# A minibinder for a Geothrix arabinanase-domain protein

The target was the extracellular endo-alpha-(1->5)-L-arabinanase C-terminal domain-containing protein from Geothrix.

Target sequence: MLKTYRPFVMIACVLASAPCLLADDAATATGLVGTWEGKWEFADLSGKLVVKIASASGDTLKGESTWYGTAVGDFQDTFTKAKVKGREVKFPEPTMDFEVTLSEDGSTMVGTWTSPVATGKVTLARKK

Starting binder: SKEERKLEAEAIFAASVLTRQLKSGKFYSKKKVKKIAKEAYKKYKKAFKKNKEALEAIKEILND

The predicted pose of the binder on its target:
């Protein structure tokens, strides 16, 4: 009666549940390096948003963002200490803070931008 | 109307961006930020009157 060969299943479950790249913020950050393209939204406004993640160091990201078609024109911003925690990524920038959640398949990031007087939406997809 | 809501949203967005650009000083000088703020205030004057918080933010920039 060896229907209780759960040790093999338990070993596979342990290997599948090992602290993996999803729990490792540095590995997640490295995987985010590249160009992300999408949009910013506020009420009925929207425009193109490009986020170029140039490098990762530990859980920290450096790069730049370009916000297109805004009420004050196009502008570029920068981040030197964007942070990964789990699937959440926070981009503190001098002009526009934004915070997004990476999708389970790693292909999109969706979240919000904030300012002292307003908040809106950010949607990004990996460009490649 | 939809057009009026759009102009109000544009005024709020402009105030948001320009407040942060003035505070940081990283990409534009205070003089340049004030110039852009003056242009935005003129363009969206009617919309600013409908949103006190955005109006106060843009006025604060202009009076800095």
């Amino acid at each position: 009666m060896l229907k209780t060969y759960r040790p093999f299943v338990m070993i596979a479950c342990v290997l599948a549940s090992a602290p993996c790249l999803l729990a490792d913020d540095a590995a997640t950050a490295t995987g985010l390096v590249g160009t992300w393209e999408g949009k910013w939204e506020f009420a009925d406004l929207s425009g193109k948003l490009v986020v170029k993640i140039a490098s990762a160091s530990g859980d920290t990201l450096k790069g730049e963002s370009t916000w297109y078609g805004t009420a004050v024109g196009d502008f570029q911003d920068t981040f030197t200490k964007a942070k990964v925690k789990g699937r959440e990524v926070k981009f503190p920038e001098p002009t526009m803070d934004f915070e997004v959640t990476l999708s389970e398949d790693g292909s999109t990031m969706v979240g919000t931008w904030t300012s002292p007087v307003a908040t809106g939406k950010v949607t990004l997809a990996r460009k490649k | 109307s939809k057009e009026e809501r759009k102009l109000e949203a544009e005024a709020i967005f402009a105030a948001s961006v320009l407040t942060r650009q003035l505070k940081s000083g990283k990409f534009y000088s205070k003089k340049k930020v004030k110039k852009i703020a003056k242009e935005a205030y003129k363009k969206y004057k009617k919309a600013f009157k409908k949103n006190k918080e955005a109006l106060e933010a843009i006025k604060e920039i202009l009076n800095d």

All structures and binding outcomes here were predicted by computation, not measured in an assay.

## The binder's first helix and adjoining loop

Trial 1 logged E10->K, S16->K, L18->F and F27->M. Predicted affinity for the target worsened sharply, so the starting binder remained the running best. The original residues had touched target L45, A71, V72 and P94, among others, and hydrogen-bonded to S115. The variant could not be placed reliably on the target, leaving the cause unresolved.

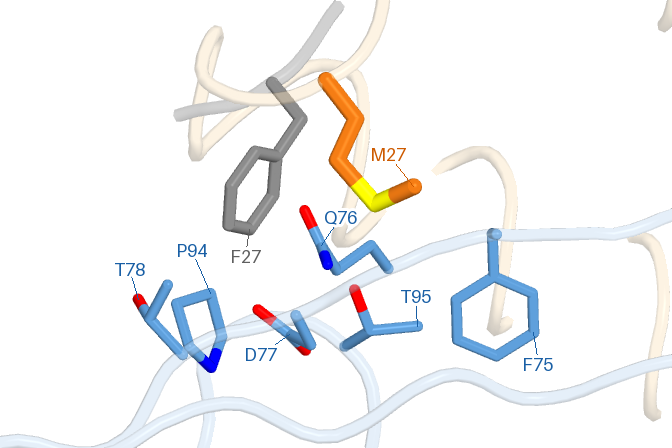
F27->M, with the old side chain gray, the new one orange, and target residues including D77, T78 and P94 blue. Only one of the repeated predictions is pictured each time, with dashes for its possible hydrogen bonds; some don't hold up in repeat predictions, and the text doesn't count them.

Trial 2 gave the binder R20->Q and Y28->F, and the result was improved predicted binding. Q20 stayed against target T95 and P116 but gave up arginine's salt bridge to D97 and its backbone hydrogen bonds. In the binder's loop, F28 met target F75, where tyrosine had made no steady contact. This aromatic contact may have outweighed the polar losses. Both swaps were kept.

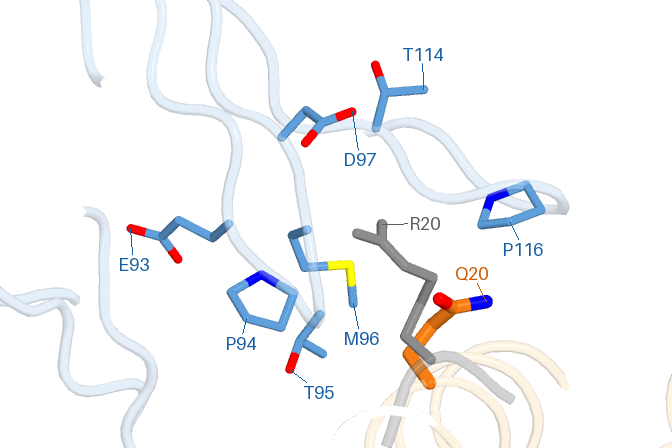
R20->Q among target E93, P94, T95, D97 and P116.

Trial 3 evaluated T19->I, Q21->D, K26->G and I36->K. This binder was predicted to bind more strongly than the running best and replaced it. I19 added a nonpolar contact with target P116, D21 retained the hydrogen bond to T95, and G26 largely let go of P94. On the second helix, K36 hydrogen-bonded to the backbone of target V72, where isoleucine had simply rested against that residue. No single swap could be credited.

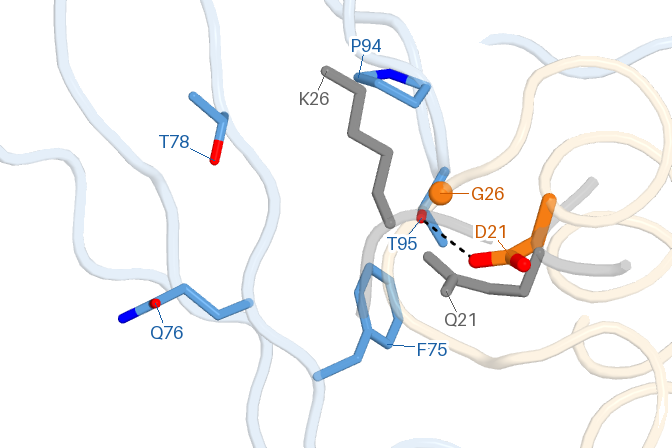
Q21->D and K26->G near target P94 and T95.

Trial 4 logged V17->T. Predicted affinity was about maintained, and valine stayed. The similarly sized threonine kept target F75 and exchanged V72 for T95 and M96, apparently an even trade.

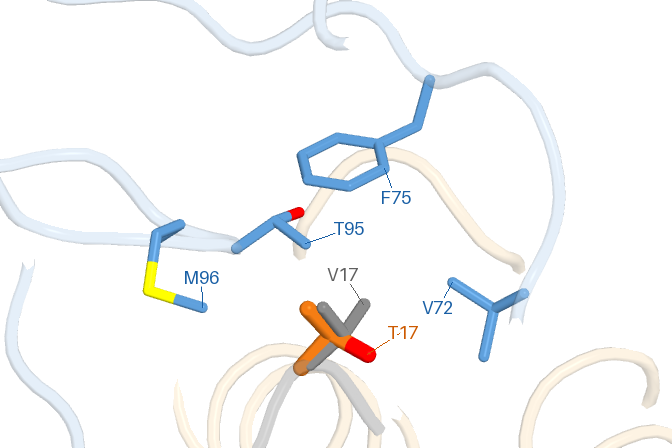
V17->T with target V72, F75, T95 and M96.

In trial 5 the binder took on K6->R, with essentially no change in computed binding. Both long, positively charged side chains lay against target L45, which may explain the tie. Lysine was retained.

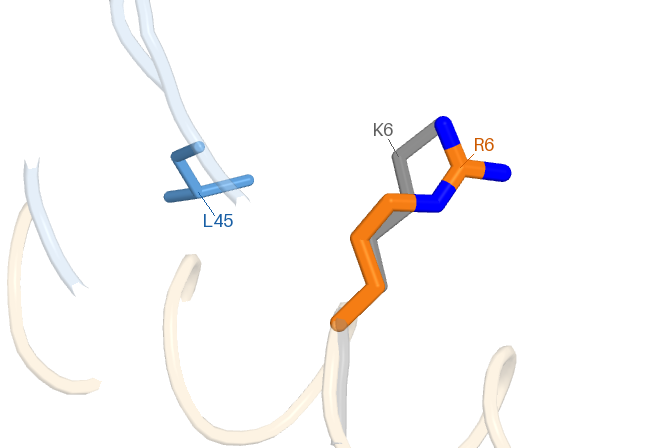
K6->R beside target L45.

## Around target W40, F42 and V72

Trial 6 evaluated F13->I and L18->A. This binder was predicted to bind far more weakly than the running best. Midway along the first helix, F13 had nestled among target W40, F42, T70, M96 and W113. Isoleucine lost M96 and picked up A71, while A18 fell short of target V72. Hydrogen bonds from binder Q20 and D21 also vanished. Shrinking both side chains probably left this hydrophobic surface poorly covered.

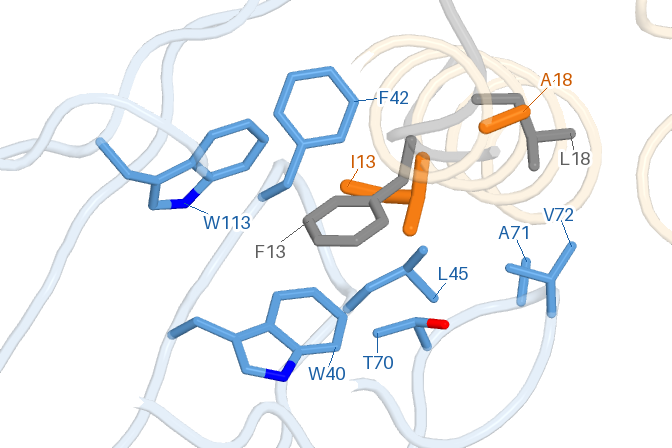
F13->I and L18->A facing target W40, F42, V72 and W113.

Trial 7 logged F13->Y. Modelled affinity worsened. Tyrosine kept most of phenylalanine's neighbours but lost target M96, suggesting that its added hydroxyl fitted poorly in a largely nonpolar pocket.

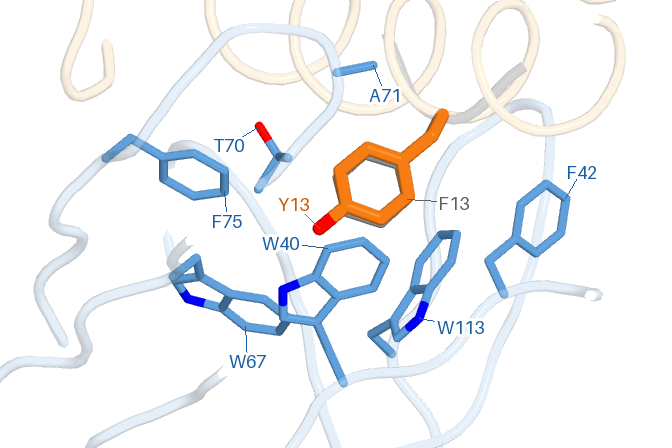
F13->Y among target W40, F42, T70 and W113.

Trial 8 gave the binder I12->L and L18->Y, resulting in a large loss of predicted binding. L12 kept target F42 and added V117, and Y18 still touched V72. However, binder K36 lost its hydrogen bond to that valine's backbone. The bulkier tyrosine may have displaced it, though neither swap was tested alone.

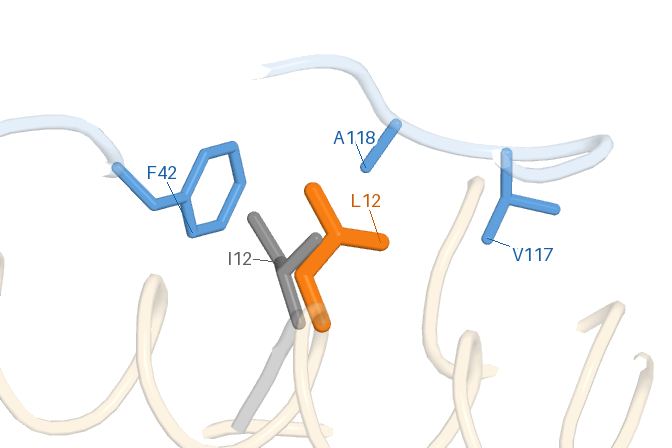
I12->L near target F42, V117 and A118.

Trial 9 evaluated F13->L, D21->A, F27->W and A57->S. Computed binding was weaker than for the running best. L13 lost target F42 and M96, A21 could not supply aspartate's hydrogen bond to T95, and W27 held only Q76. S57, like alanine, merely grazed target V117. Both nonpolar and polar losses plausibly contributed.

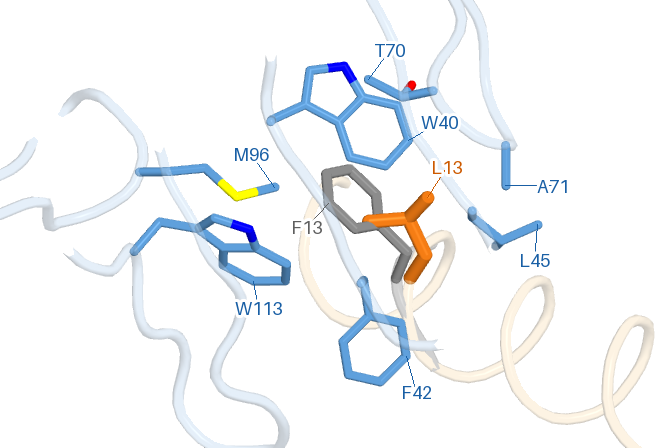
F13->L with target W40, F42, M96 and W113.

Trial 10 logged E10->K, L18->V, F27->D and E53->F. Predicted affinity fell steeply, leaving the trial 3 design as the running best. K10 lost target A71, and the other new residues made no lasting contact. With F27 replaced, binder F28 also left target V72 and F75, so the loop's release may have been a major cost.

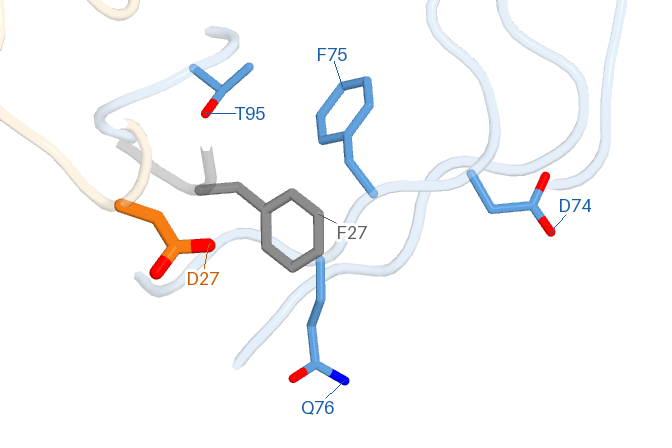
F27->D beside target F75, Q76 and T95.

## Around target T95, S115 and P116

In trial 11 the binder took on S16->G, and predicted binding improved, making this the running best. Serine's hydrogen bond to target S115 disappeared, and glycine only brushed S115, P116 and V117, but binder Q20 gained contact with P116. Although glycine usually destabilizes a helix, removing the side chain may have let this one settle better against the target.

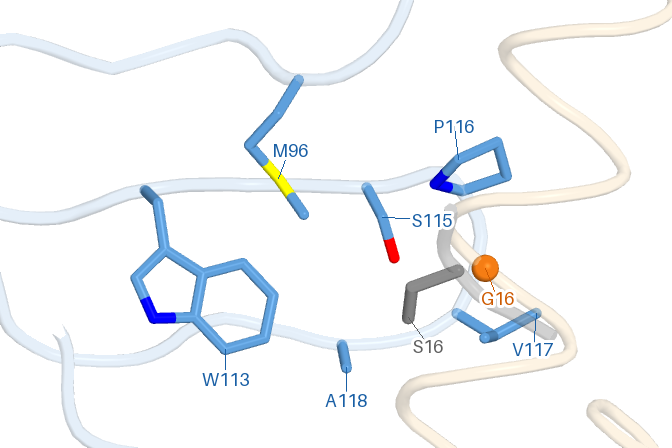
S16->G opposite target S115, P116 and V117.

Trial 12 evaluated Q20->L. This binder was expected to bind more weakly than the running best. By then, Q20 was hydrogen-bonding to target D97 and the E93 backbone while lying against T95 and P116. Leucine touched only M96, and binder D21 lost its hold on target T95. The position appeared to need a polar tip.

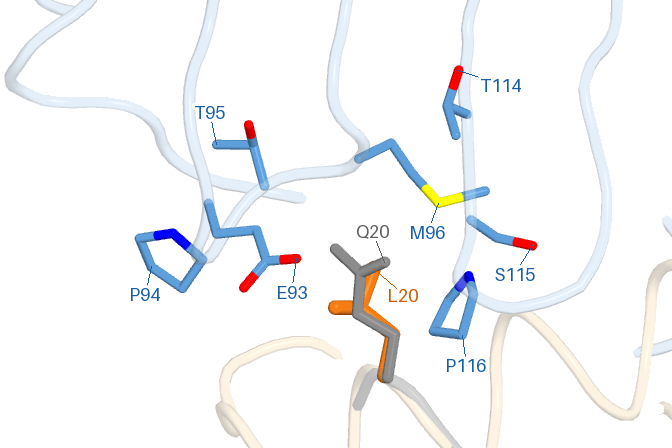
Q20->L near target E93, T95, M96 and P116.

## The loop at target F75 and the flanking helices

Trial 13 logged F27->L and F28->L. Computed affinity worsened. F27 had contacted target F75 and Q76 and used its backbone to hydrogen-bond to T95, while F28 had covered V72 and F75. Neither leucine held the target steadily, implying that hydrophobicity was not enough without the rings' reach and flat shape.

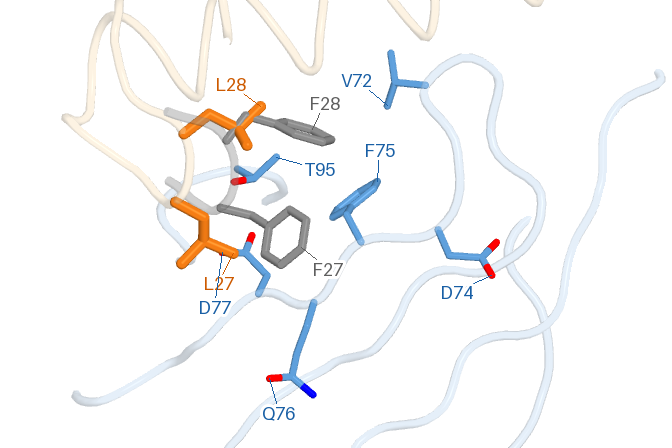
F27->L and F28->L with target V72, F75, Q76 and T95.

Trial 14 gave the binder A15->S and E53->D, with no appreciable change in predicted binding, and neither was kept. Binder position 15 only skimmed target V117 either way. On the third helix, the shorter D53 drew back from the same valine, suggesting that this contact mattered little.

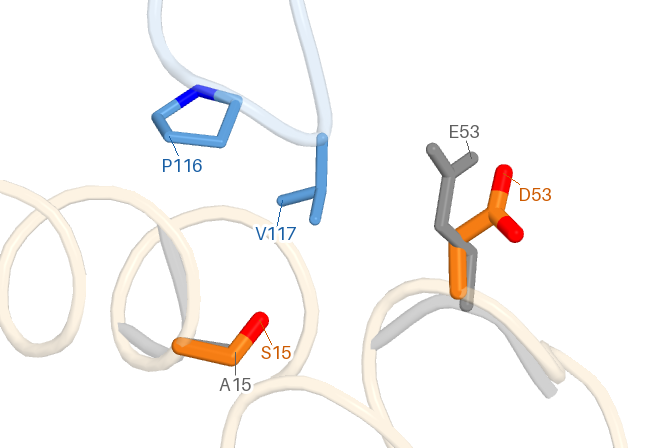
E53->D and A15->S near target P116 and V117.

Trial 15 evaluated Q20->F and F28->G. Modelled binding was far weaker than for the running best. F20 lay across target T95, M96, D97 and P116 but could not make glutamine's hydrogen bonds. G28 lost target V72 and F75, and binder D21 and F27 lost their bonds to T95. The new ring apparently could not compensate.

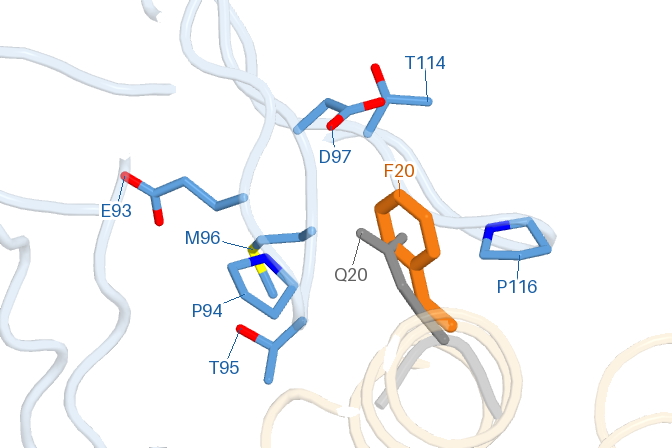
Q20->F among target T95, M96, D97 and P116.

Trial 16 logged V17->F, Q20->R, G26->K and F27->K. Predicted affinity worsened greatly. F17 added target T95 and M96, K26 reached P94, and R20 and K27 formed salt bridges to target D97 and D77, respectively. Yet binder F13 lost target F42, L18 lost V72, and D21 lost its bond to T95. The swaps may have unseated more valuable contacts than they added.

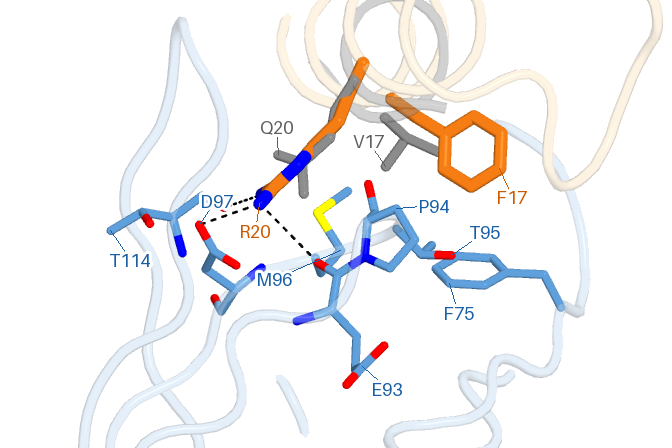
Q20->R and V17->F with target F75, P94, T95, M96 and D97.

In trial 17 the binder took on R5->K, E10->L, F27->M and E53->K, bringing a large loss of predicted binding, and none was kept. L10 and K53 preserved their predecessors' contacts, but K5 lost the salt bridge to target D44. M27 retained only target Q76, and binder F28 again left V72 and F75, hinting that F27 helped position its neighbour.

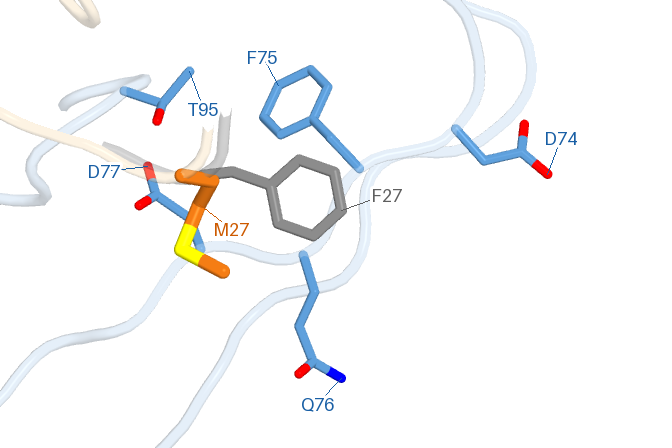
F27->M near target F75, Q76 and T95.

## The whole interface

The best design came from trial 11 and was predicted to bind far better than the start, with a confidently modelled interface. It carried S16->G, T19->I, R20->Q, Q21->D, K26->G, Y28->F and I36->K.

Final binder: SKEERKLEAEAIFAAGVLIQDLKSGGFFSKKKVKKKAKEAYKKYKKAFKKNKEALEAIKEILND

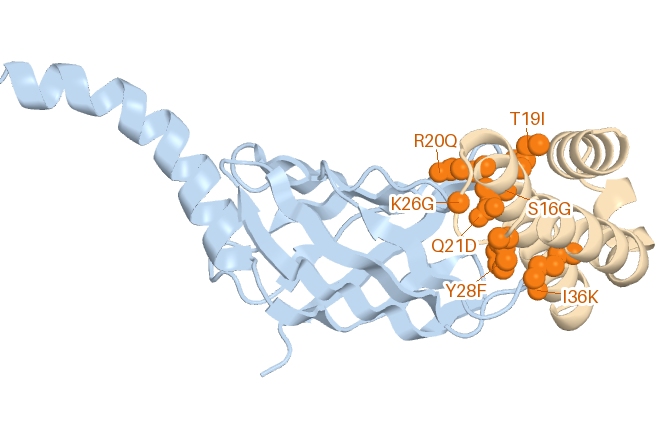
The final complex, with the target pale blue, the binder pale orange and side chains that differ from the start as orange spheres.

The predictions favored phenylalanine at binder position 13, in the target pocket lined by W40, F42, M96 and W113, where even tyrosine did worse. They also favored phenylalanines at both 27 and 28, against target F75. Every trial replacing F27 or L18 fared worse, although each included other swaps.

Beside these hydrophobic contacts, the preferred design used hydrogen-bonding side chains: Q20 toward target E93 and D97, D21 toward T95, and K36 toward the V72 backbone. Glycine beat serine at binder position 16, while positions 6, 15, 17 and 53 tolerated conservative swaps. The predictions argued against nonpolar residues at position 20, removing the loop's rings, and adding bulk or salt bridges at the expense of the existing hydrophobic fit.